The target was a spore cortex-lytic enzyme from Bacillota.

Target sequence: MVGSQSTYAGNAGKSSSGFSQNDIRLIANAVFGESRGEPYVGQIAVAAVILNRLEDKRFPNTVSGVIFQPGAFTAVADGQIYLTPNAKAKKAVMDAIDGTDPTGGCSYYFNPQTATSKWIWSRPQVKKIGKHIFCR

Starting minibinder: SDEERQAELRRLRRLLRLSVPTNRKFQRPIREAKAAGASEEKVDNFEFFNRDHKGYLADLRRRIRALQ

Predicted complex (target, then binder):
């Protein structure tokens, strides 16, 4: 295992004092597992949702907490989070960390072809990117 | 306040209860991947997530103890 490590310093910084290497790895696996078939901007959007949750008091305040929150990500439940992220997913995560948010601050998304939750369908929908509708 | 502390304690205990089965789900895939000769990278990803999830559970337990 590579021993280098970064610490989270808050907002849009991308220095070694930003997210830890472990945090970036977690986010990249989640983005890849959730969105590897999506256009590049859709992968940035999923990464941005994870980051928006970190800034939102309704959600856990650690990367691990956000990603492992029960029921939060299908990729955790079905094991897609174990897949090794490709360079595209890793780059999309870095773009989101650098401040790119295609969703305009959304904290949720769903696939309208598969989602059955009345609650998620009722959320204020902002835009569709690829197969996902992003909502508040 | 004591009401806020008790509410947070209930929330953390629920999160822990719901999260324990997820950790158990990781162990069999790790053993099976190793036995099947999966690549070192795939095994490393399984072990990474298992270790991180155990750390998450440990943090929940620590926070619960701090509020008791």
């Amino acid at each position: 295992m590579v021993g280098s490590q970064s610490t989270y310093a808050g907002n849009a910084g991308k220095s070694s004092s930003g997210f830890s290497q472990n945090d970036i790895r977690l986010i990249a696996n989640a983005v890849f597992g959730e969105s590897r078939g999506e256009p590049y901007v859709g992968q940035i959007a999923v990464a941005a949702v994870i980051l928006n949750r970190l800034e939102d008091k309704r959600f856990p305040n650690t990367v691990s907490g956000v990603i492992f929150q029960p029921g939060a990500f299908t990729a955790v439940a079905d094991g897609q989070i174990y897949l090794t992220p490709n360079a595209k997913a890793k780059k999309a995560v870095m773009d989101a960390i650098d401040g790119t948010d295609p969703t305009g601050g959304c904290s949720y998304y769903f696939n309208p072809q598969t989602a059955t939750s009345k609650w998620i369908w009722s959320r204020p929908q902002v835009k569709k990117i690829g197969k996902h509708i992003f909502c508040r | 306040s004591d009401e806020e502390r008790q509410a947070e304690l209930r929330r953390l205990r629920r999160l822990l209860r719901l999260s324990v089965p997820t950790n158990r789900k990781f162990q069999r895939p790790i053993r099976e991947a190793k036995a099947a000769g999966a690549s070192e990278e795939k095994v490393d990803n399984f072990e990474f997530f298992n270790r991180d999830h155990k750390g998450y559970l440990a943090d929940l337990r620590r926070r619960i103890r701090a509020l008791q």

Every structure and binding outcome here was estimated by computation, and none was measured.

## Step 1: N45Y

We begin on the binder's second helix, where N45 hydrogen-bonded to the target's R25, T84 and the backbone of Y82. The N45Y variant was predicted to bind less tightly than its parent, the starting design, and was dropped. It could not be placed reliably on the target, but tyrosine was probably too bulky to reproduce the bonds of a small amide.

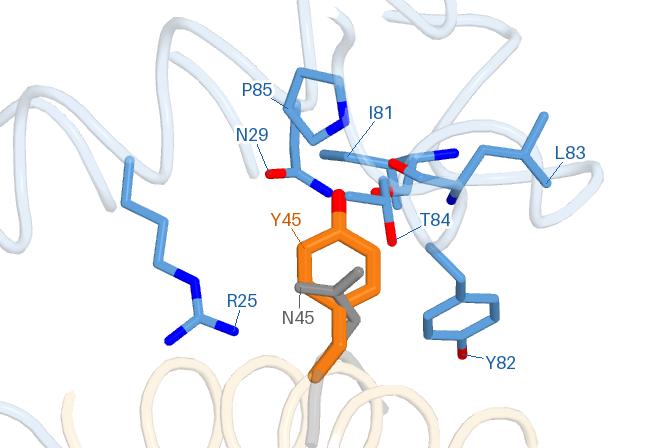
N45Y laid onto the parent's pose, with the old side chain gray, the new one orange, and target residues, including R25, Y82 and T84, blue. The close-ups each come from a single predicted structure, whose polar contacts are dashed; the text counts only contacts that most of the models share.

## Step 2: F46L

Next door, the binder's F46 rested against target Y82. There was reason to expect weaker binding with F46L, so the parent stayed. No trustworthy arrangement of the complex emerged, though the shorter, branched leucine may have covered the tyrosine ring less well.

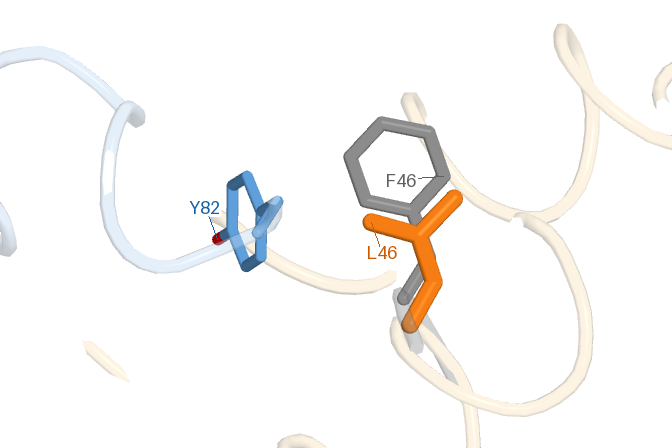
F46L beside target Y82.

## Step 3: F46V and F49E

This step paired F46V, at that same Y82 contact, with F49E, which replaced a ring lying among target L26, N29, F68, I81 and Y82. Predicted binding went down, and the pair was discarded. The variant's contacts were uncertain. A charge in largely nonpolar surroundings could have been costly, but so could the smaller side chain at position 46.

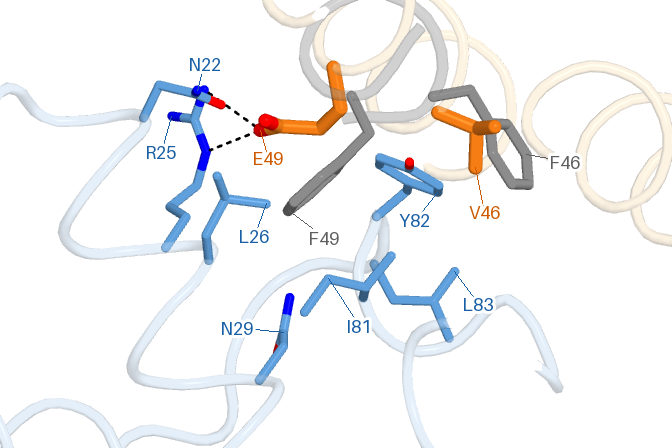
F46V and F49E, with target residues including L26, N29, I81 and Y82.

## Step 4: F49Y

F49Y kept the ring that touched target L26, F68 and their neighbours, and added a hydroxyl. Modelled binding worsened, leaving the parent in place. Without a dependable structure we can only infer that the site had little room for a longer side chain, or no partner for its polar tip.

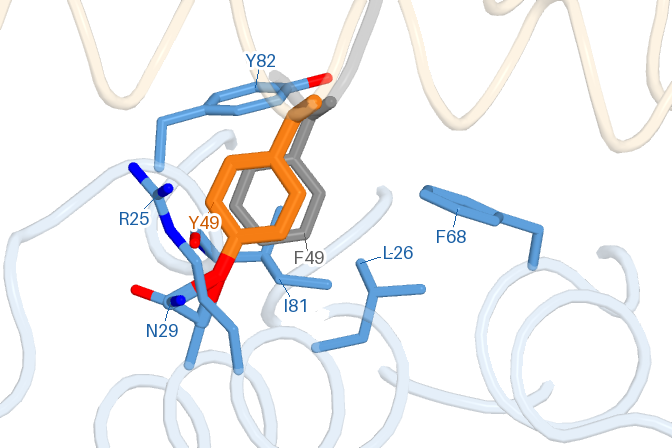
F49Y among target R25, L26, N29, F68, I81 and Y82.

## Step 5: F48A

The binder's F48, also on the second helix, lay against target N22, R25 and L26. When F48A trimmed it to a methyl group, computed binding fell, and the mutation was set aside. No convincing pose was found. Alanine presumably could not reach the surface that the ring had covered.

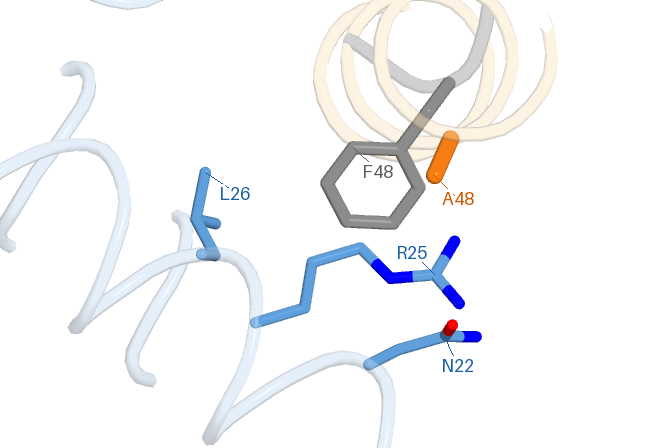
F48A facing target N22, R25 and L26.

## Step 6: F26L and F49D

F26L changed a first-helix residue that touched target Y82, while F49D put a short acid in place of the ring beside target L26, F68 and I81. This variant was predicted to bind less tightly than the parent and was not kept. Its placement was unresolved. Burying aspartate was a plausible cost, although this step alone could not separate the mutations.

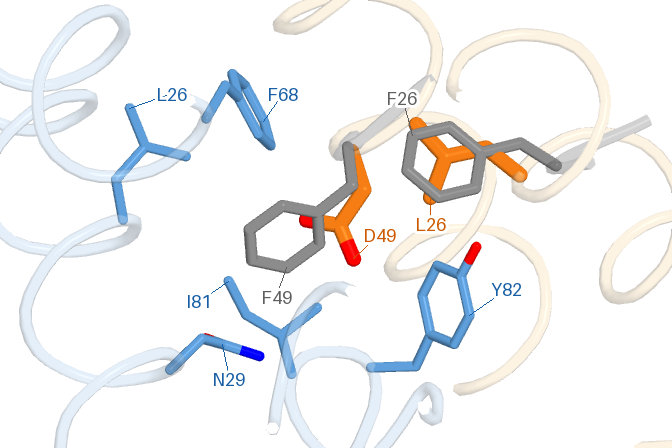
F26L and F49D laid onto the parent's pose, near target L26, N29, F68, I81 and Y82.

## Step 7: D52M

On the second helix, D52 touched target L26 and F68 and hydrogen-bonded to target S64. D52M was expected to make binding far stronger, and this variant became the parent.

Methionine gave up the hydrogen bond and settled against target N22 and F68. The likely explanation is that a flexible, nonpolar chain suited this patch better than a carboxylate, which is costly to pull out of water. The gain came even though binder R51 now sat near the similarly charged target R25.

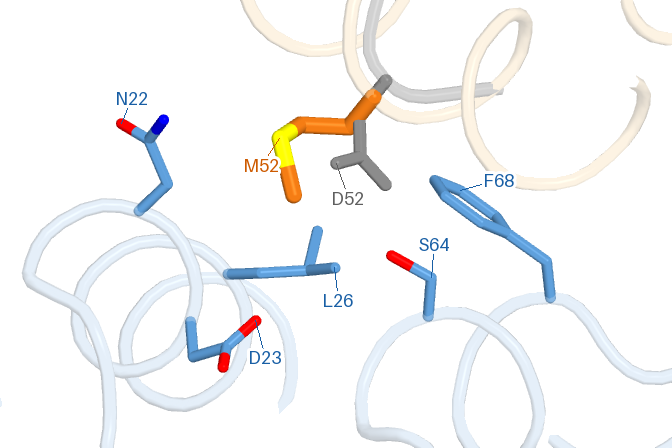
D52M with target N22, D23, L26, S64 and F68.

## Step 8: F48E

With M52 in place, F48E exchanged the ring lying on target N22, R25 and L26 for an acid. Predicted binding dropped sharply, so F48 stayed. You might have expected glutamate to pair with the arginine, but no reliable complex emerged to support that. As with alanine, losing the broad ring surface probably mattered.

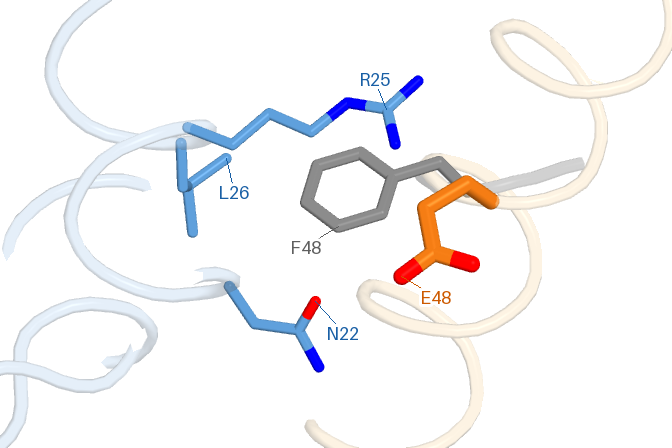
F48E opposite target N22, R25 and L26.

## Step 9: F46M and N50D

F46M altered a contact with target Y82, and N50D changed a second-helix residue with no consistent hold on the target. Modelled binding improved, and both mutations were carried forward.

M46 still leaned on Y82, and D50 found no lasting partner. Nearby, binder N45 traded its hydrogen bond to target T84 for bonds to N29 and the L83 backbone. Binder M52 picked up target L26, while binder F49 lost target N29. A flexible methionine may have let the helix settle differently, but neither mutation was tested alone, so the credit belongs to the pair.

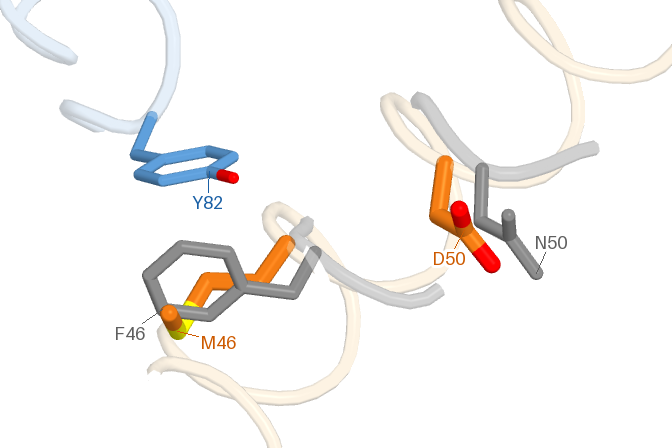
F46M and N50D, shown with target Y82.

## Step 10: F49V

By now the binder's F49 touched target F68, I81 and Y82. When F49V shrank it, computed binding rose greatly, and the variant took over as parent.

Valine kept I81 and Y82, left F68 and reached N29. The first helix gained contacts too: binder T22 met target V76, binder K25 hydrogen-bonded to the backbone of target A77, and binder F26 pressed against that same alanine. This suggests that a compact, nonpolar residue let both helices sit closer, which would also fit the earlier result with the larger tyrosine.

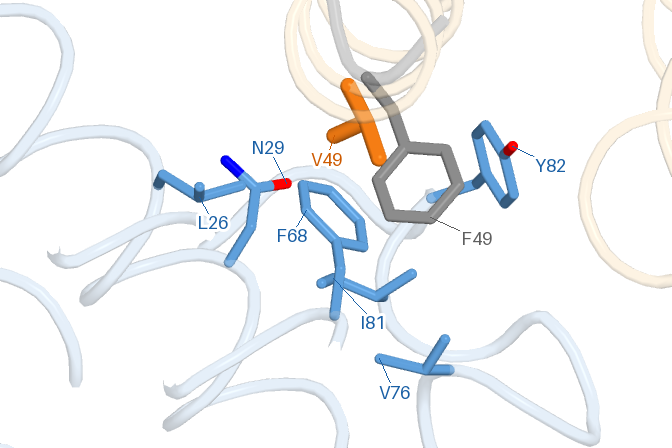
F49V amid target L26, N29, F68, V76, I81 and Y82.

## Step 11: K42L

The binder's K42, on the second helix, only grazed target T84. The K42L variant was predicted to bind about as tightly as the parent and was not adopted. Leucine merely brushed target Y82 and T84, so the position was probably too peripheral for the swap to matter.

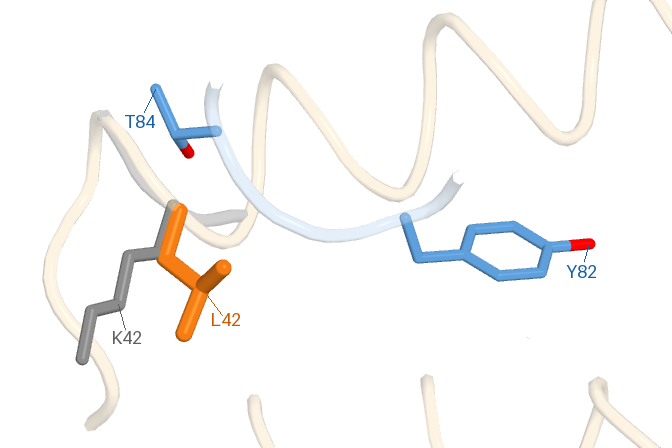
K42L near target Y82 and T84.

## Step 12: I30V and F48W

I30V shortened a first-helix residue resting on target Y82, and F48W enlarged the ring against target N22, R25 and L26. There was reason to expect far weaker binding, and the parent stood.

W48 kept those neighbours, but V30 no longer held a steady contact. The salt bridge from binder D44 to target R25 disappeared, as did the contacts of binder T22 with target V76 and binder V49 with target N29. Tryptophan may have shifted the helix, valine may have left a gap beside Y82, or both.

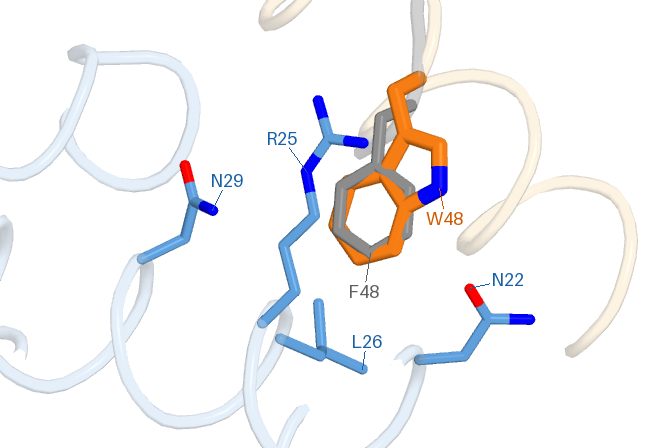
F48W with target N22, R25, L26 and N29.

## Step 13: V49N

V49N put a polar amide of similar size where the binder's valine met target N29, I81 and Y82. Predicted binding went down, so valine remained. Asparagine held I81 and Y82 but not N29, while binder T22 lost target V76 and binder N45 lost target T84. Small size alone was apparently not enough, and the site seemed to prefer a nonpolar surface too.

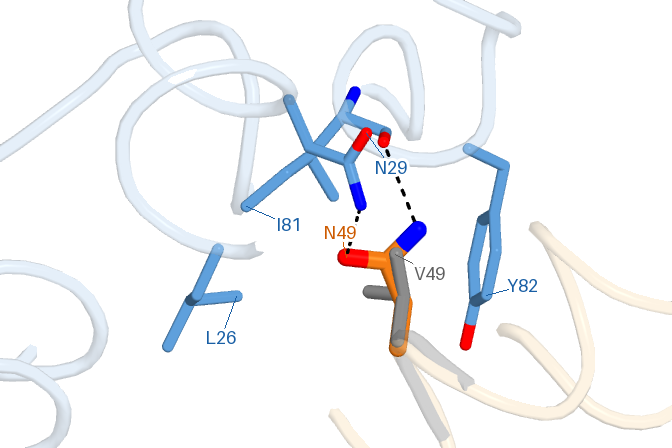
V49N, with the parent laid onto the new pose, beside target L26, N29, I81 and Y82.

## Step 14: F48Y

F48Y added a hydroxyl to the binder ring that covered target N22, R25 and L26. Modelled binding held, and the parent was retained. Tyrosine lay against R25 and L26 and hydrogen-bonded to the backbone of N22 and L26. The ring probably did the same job as before, with the new bonds roughly repaying the cost of taking the hydroxyl out of water.

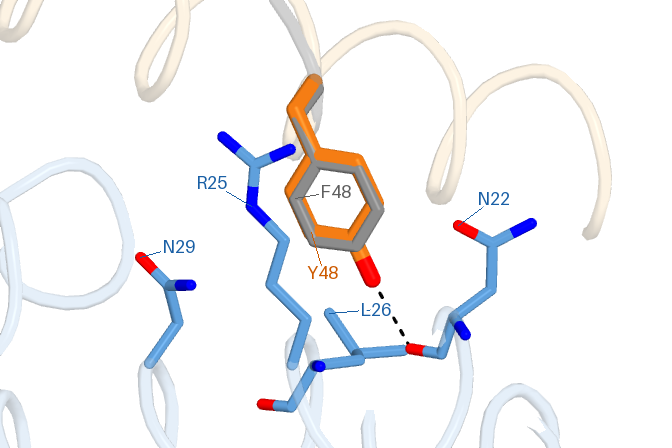
F48Y against target N22, R25, L26 and N29.

## Step 15: L15Y

Over on the first helix, L15 touched target P70. When L15Y was made, computed binding stayed put, and the mutation was left behind. Tyrosine kept P70 and also reached target Q69, both packing against it and forming a hydrogen bond. Those additions brought no clear benefit, perhaps because water competed well for this part of the target loop.

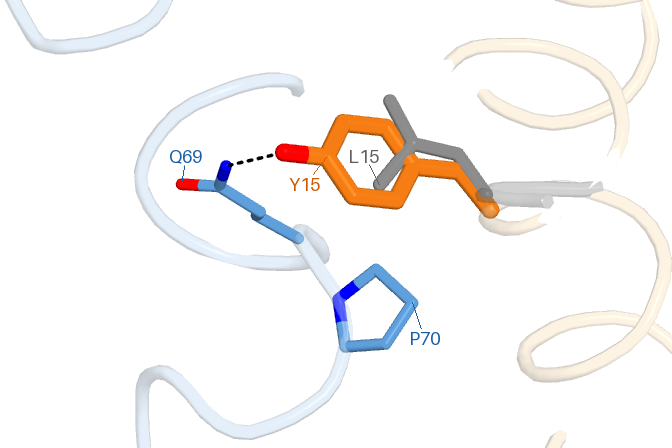
L15Y beside target Q69 and P70.

## Step 16: F26L

F26L now came alone, replacing a ring that spanned target A77, D78, G79 and Y82. The variant was predicted to bind about as tightly as the parent, which was kept.

Leucine retained G79 and Y82 and made a backbone hydrogen bond to Y82, while binder V49 gained target F68. These changes may have offset the smaller footprint. The result also pointed toward F49D as the trouble in step 6, although the parent had changed since then.

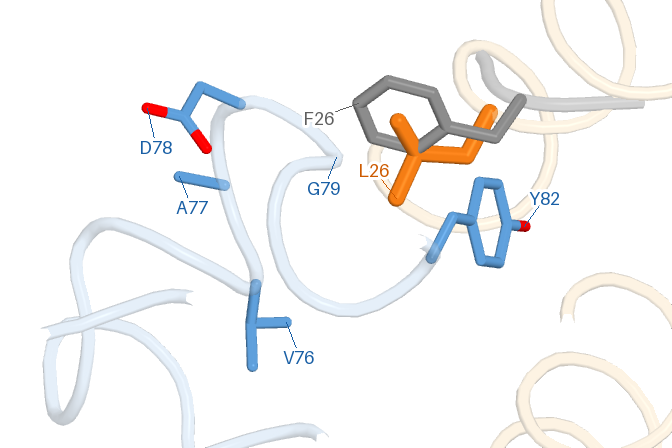
F26L with target V76, A77, D78, G79 and Y82.

## Step 17: V49I and H53Y

V49I lengthened the side chain touching target N29, I81 and Y82, and H53Y enlarged the ring that met target F68 a helical turn away. Binding was expected to weaken, and neither mutation was kept.

Both new residues retained those partners, but binder T22, K25 and F26 lost the contacts with target V76 and A77 gained in step 10. Extra bulk on the second helix may have eased the first helix away, though either mutation could have been responsible.

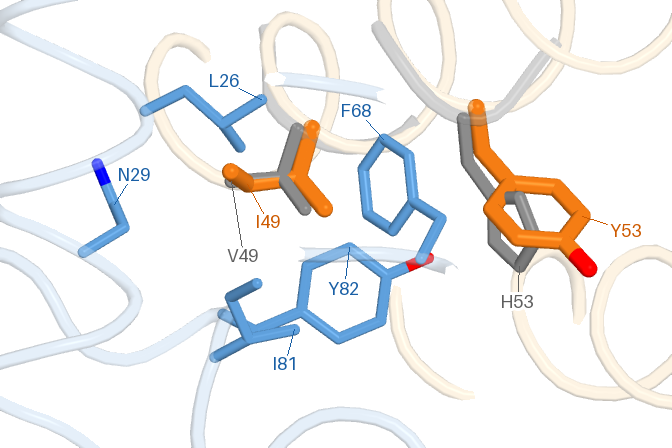
V49I and H53Y among target L26, N29, F68, I81 and Y82.

## What the predictions favored

The best design overall came from step 10. It carried F46M, F49V, N50D and D52M, was predicted to bind far more tightly than the start, and had a confidently modelled interface.

Final sequence: SDEERQAELRRLRRLLRLSVPTNRKFQRPIREAKAAGASEEKVDNMEFVDRMHKGYLADLRRRIRALQ

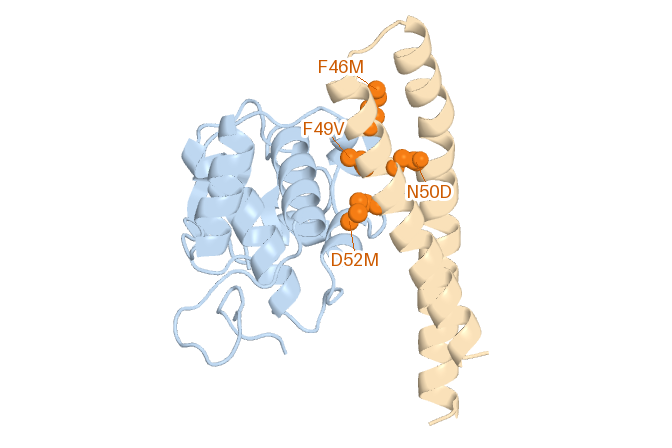
The whole final complex, with the target pale blue, the binder pale orange, and the side chains that differ from the start as orange spheres.

So what did this target want from a binder? The predictions favored a largely nonpolar face on the second helix, with side chains sized to their sites. The clearest preferences were a compact valine at binder position 49, against target N29, I81 and Y82, and methionine over aspartate at 52, against target N22, L26 and F68. Position 48 called for phenylalanine or tyrosine across target N22, R25 and L26. At 46, methionine served well against target Y82, at least alongside N50D, whereas leucine fared worse than phenylalanine.

Around that face, the favored design kept binder N45 bonded to target N29 and the backbone of Y82 and L83, binder D44 paired with target R25, and binder H53 and Y56 against target F68. Its first helix reached target V76, A77 and Y82 through T22, K25, F26 and I30. Positions 15, 26 and 42 tolerated the single mutations tried.

The predictions argued against tyrosine at 45, alanine or an acid at 48, and large or polar residues at 49. Tryptophan at 48, acids or isoleucine at 49, tyrosine at 53 and valine at 30 or 46 also deserve caution, though each was seen only as part of a pair.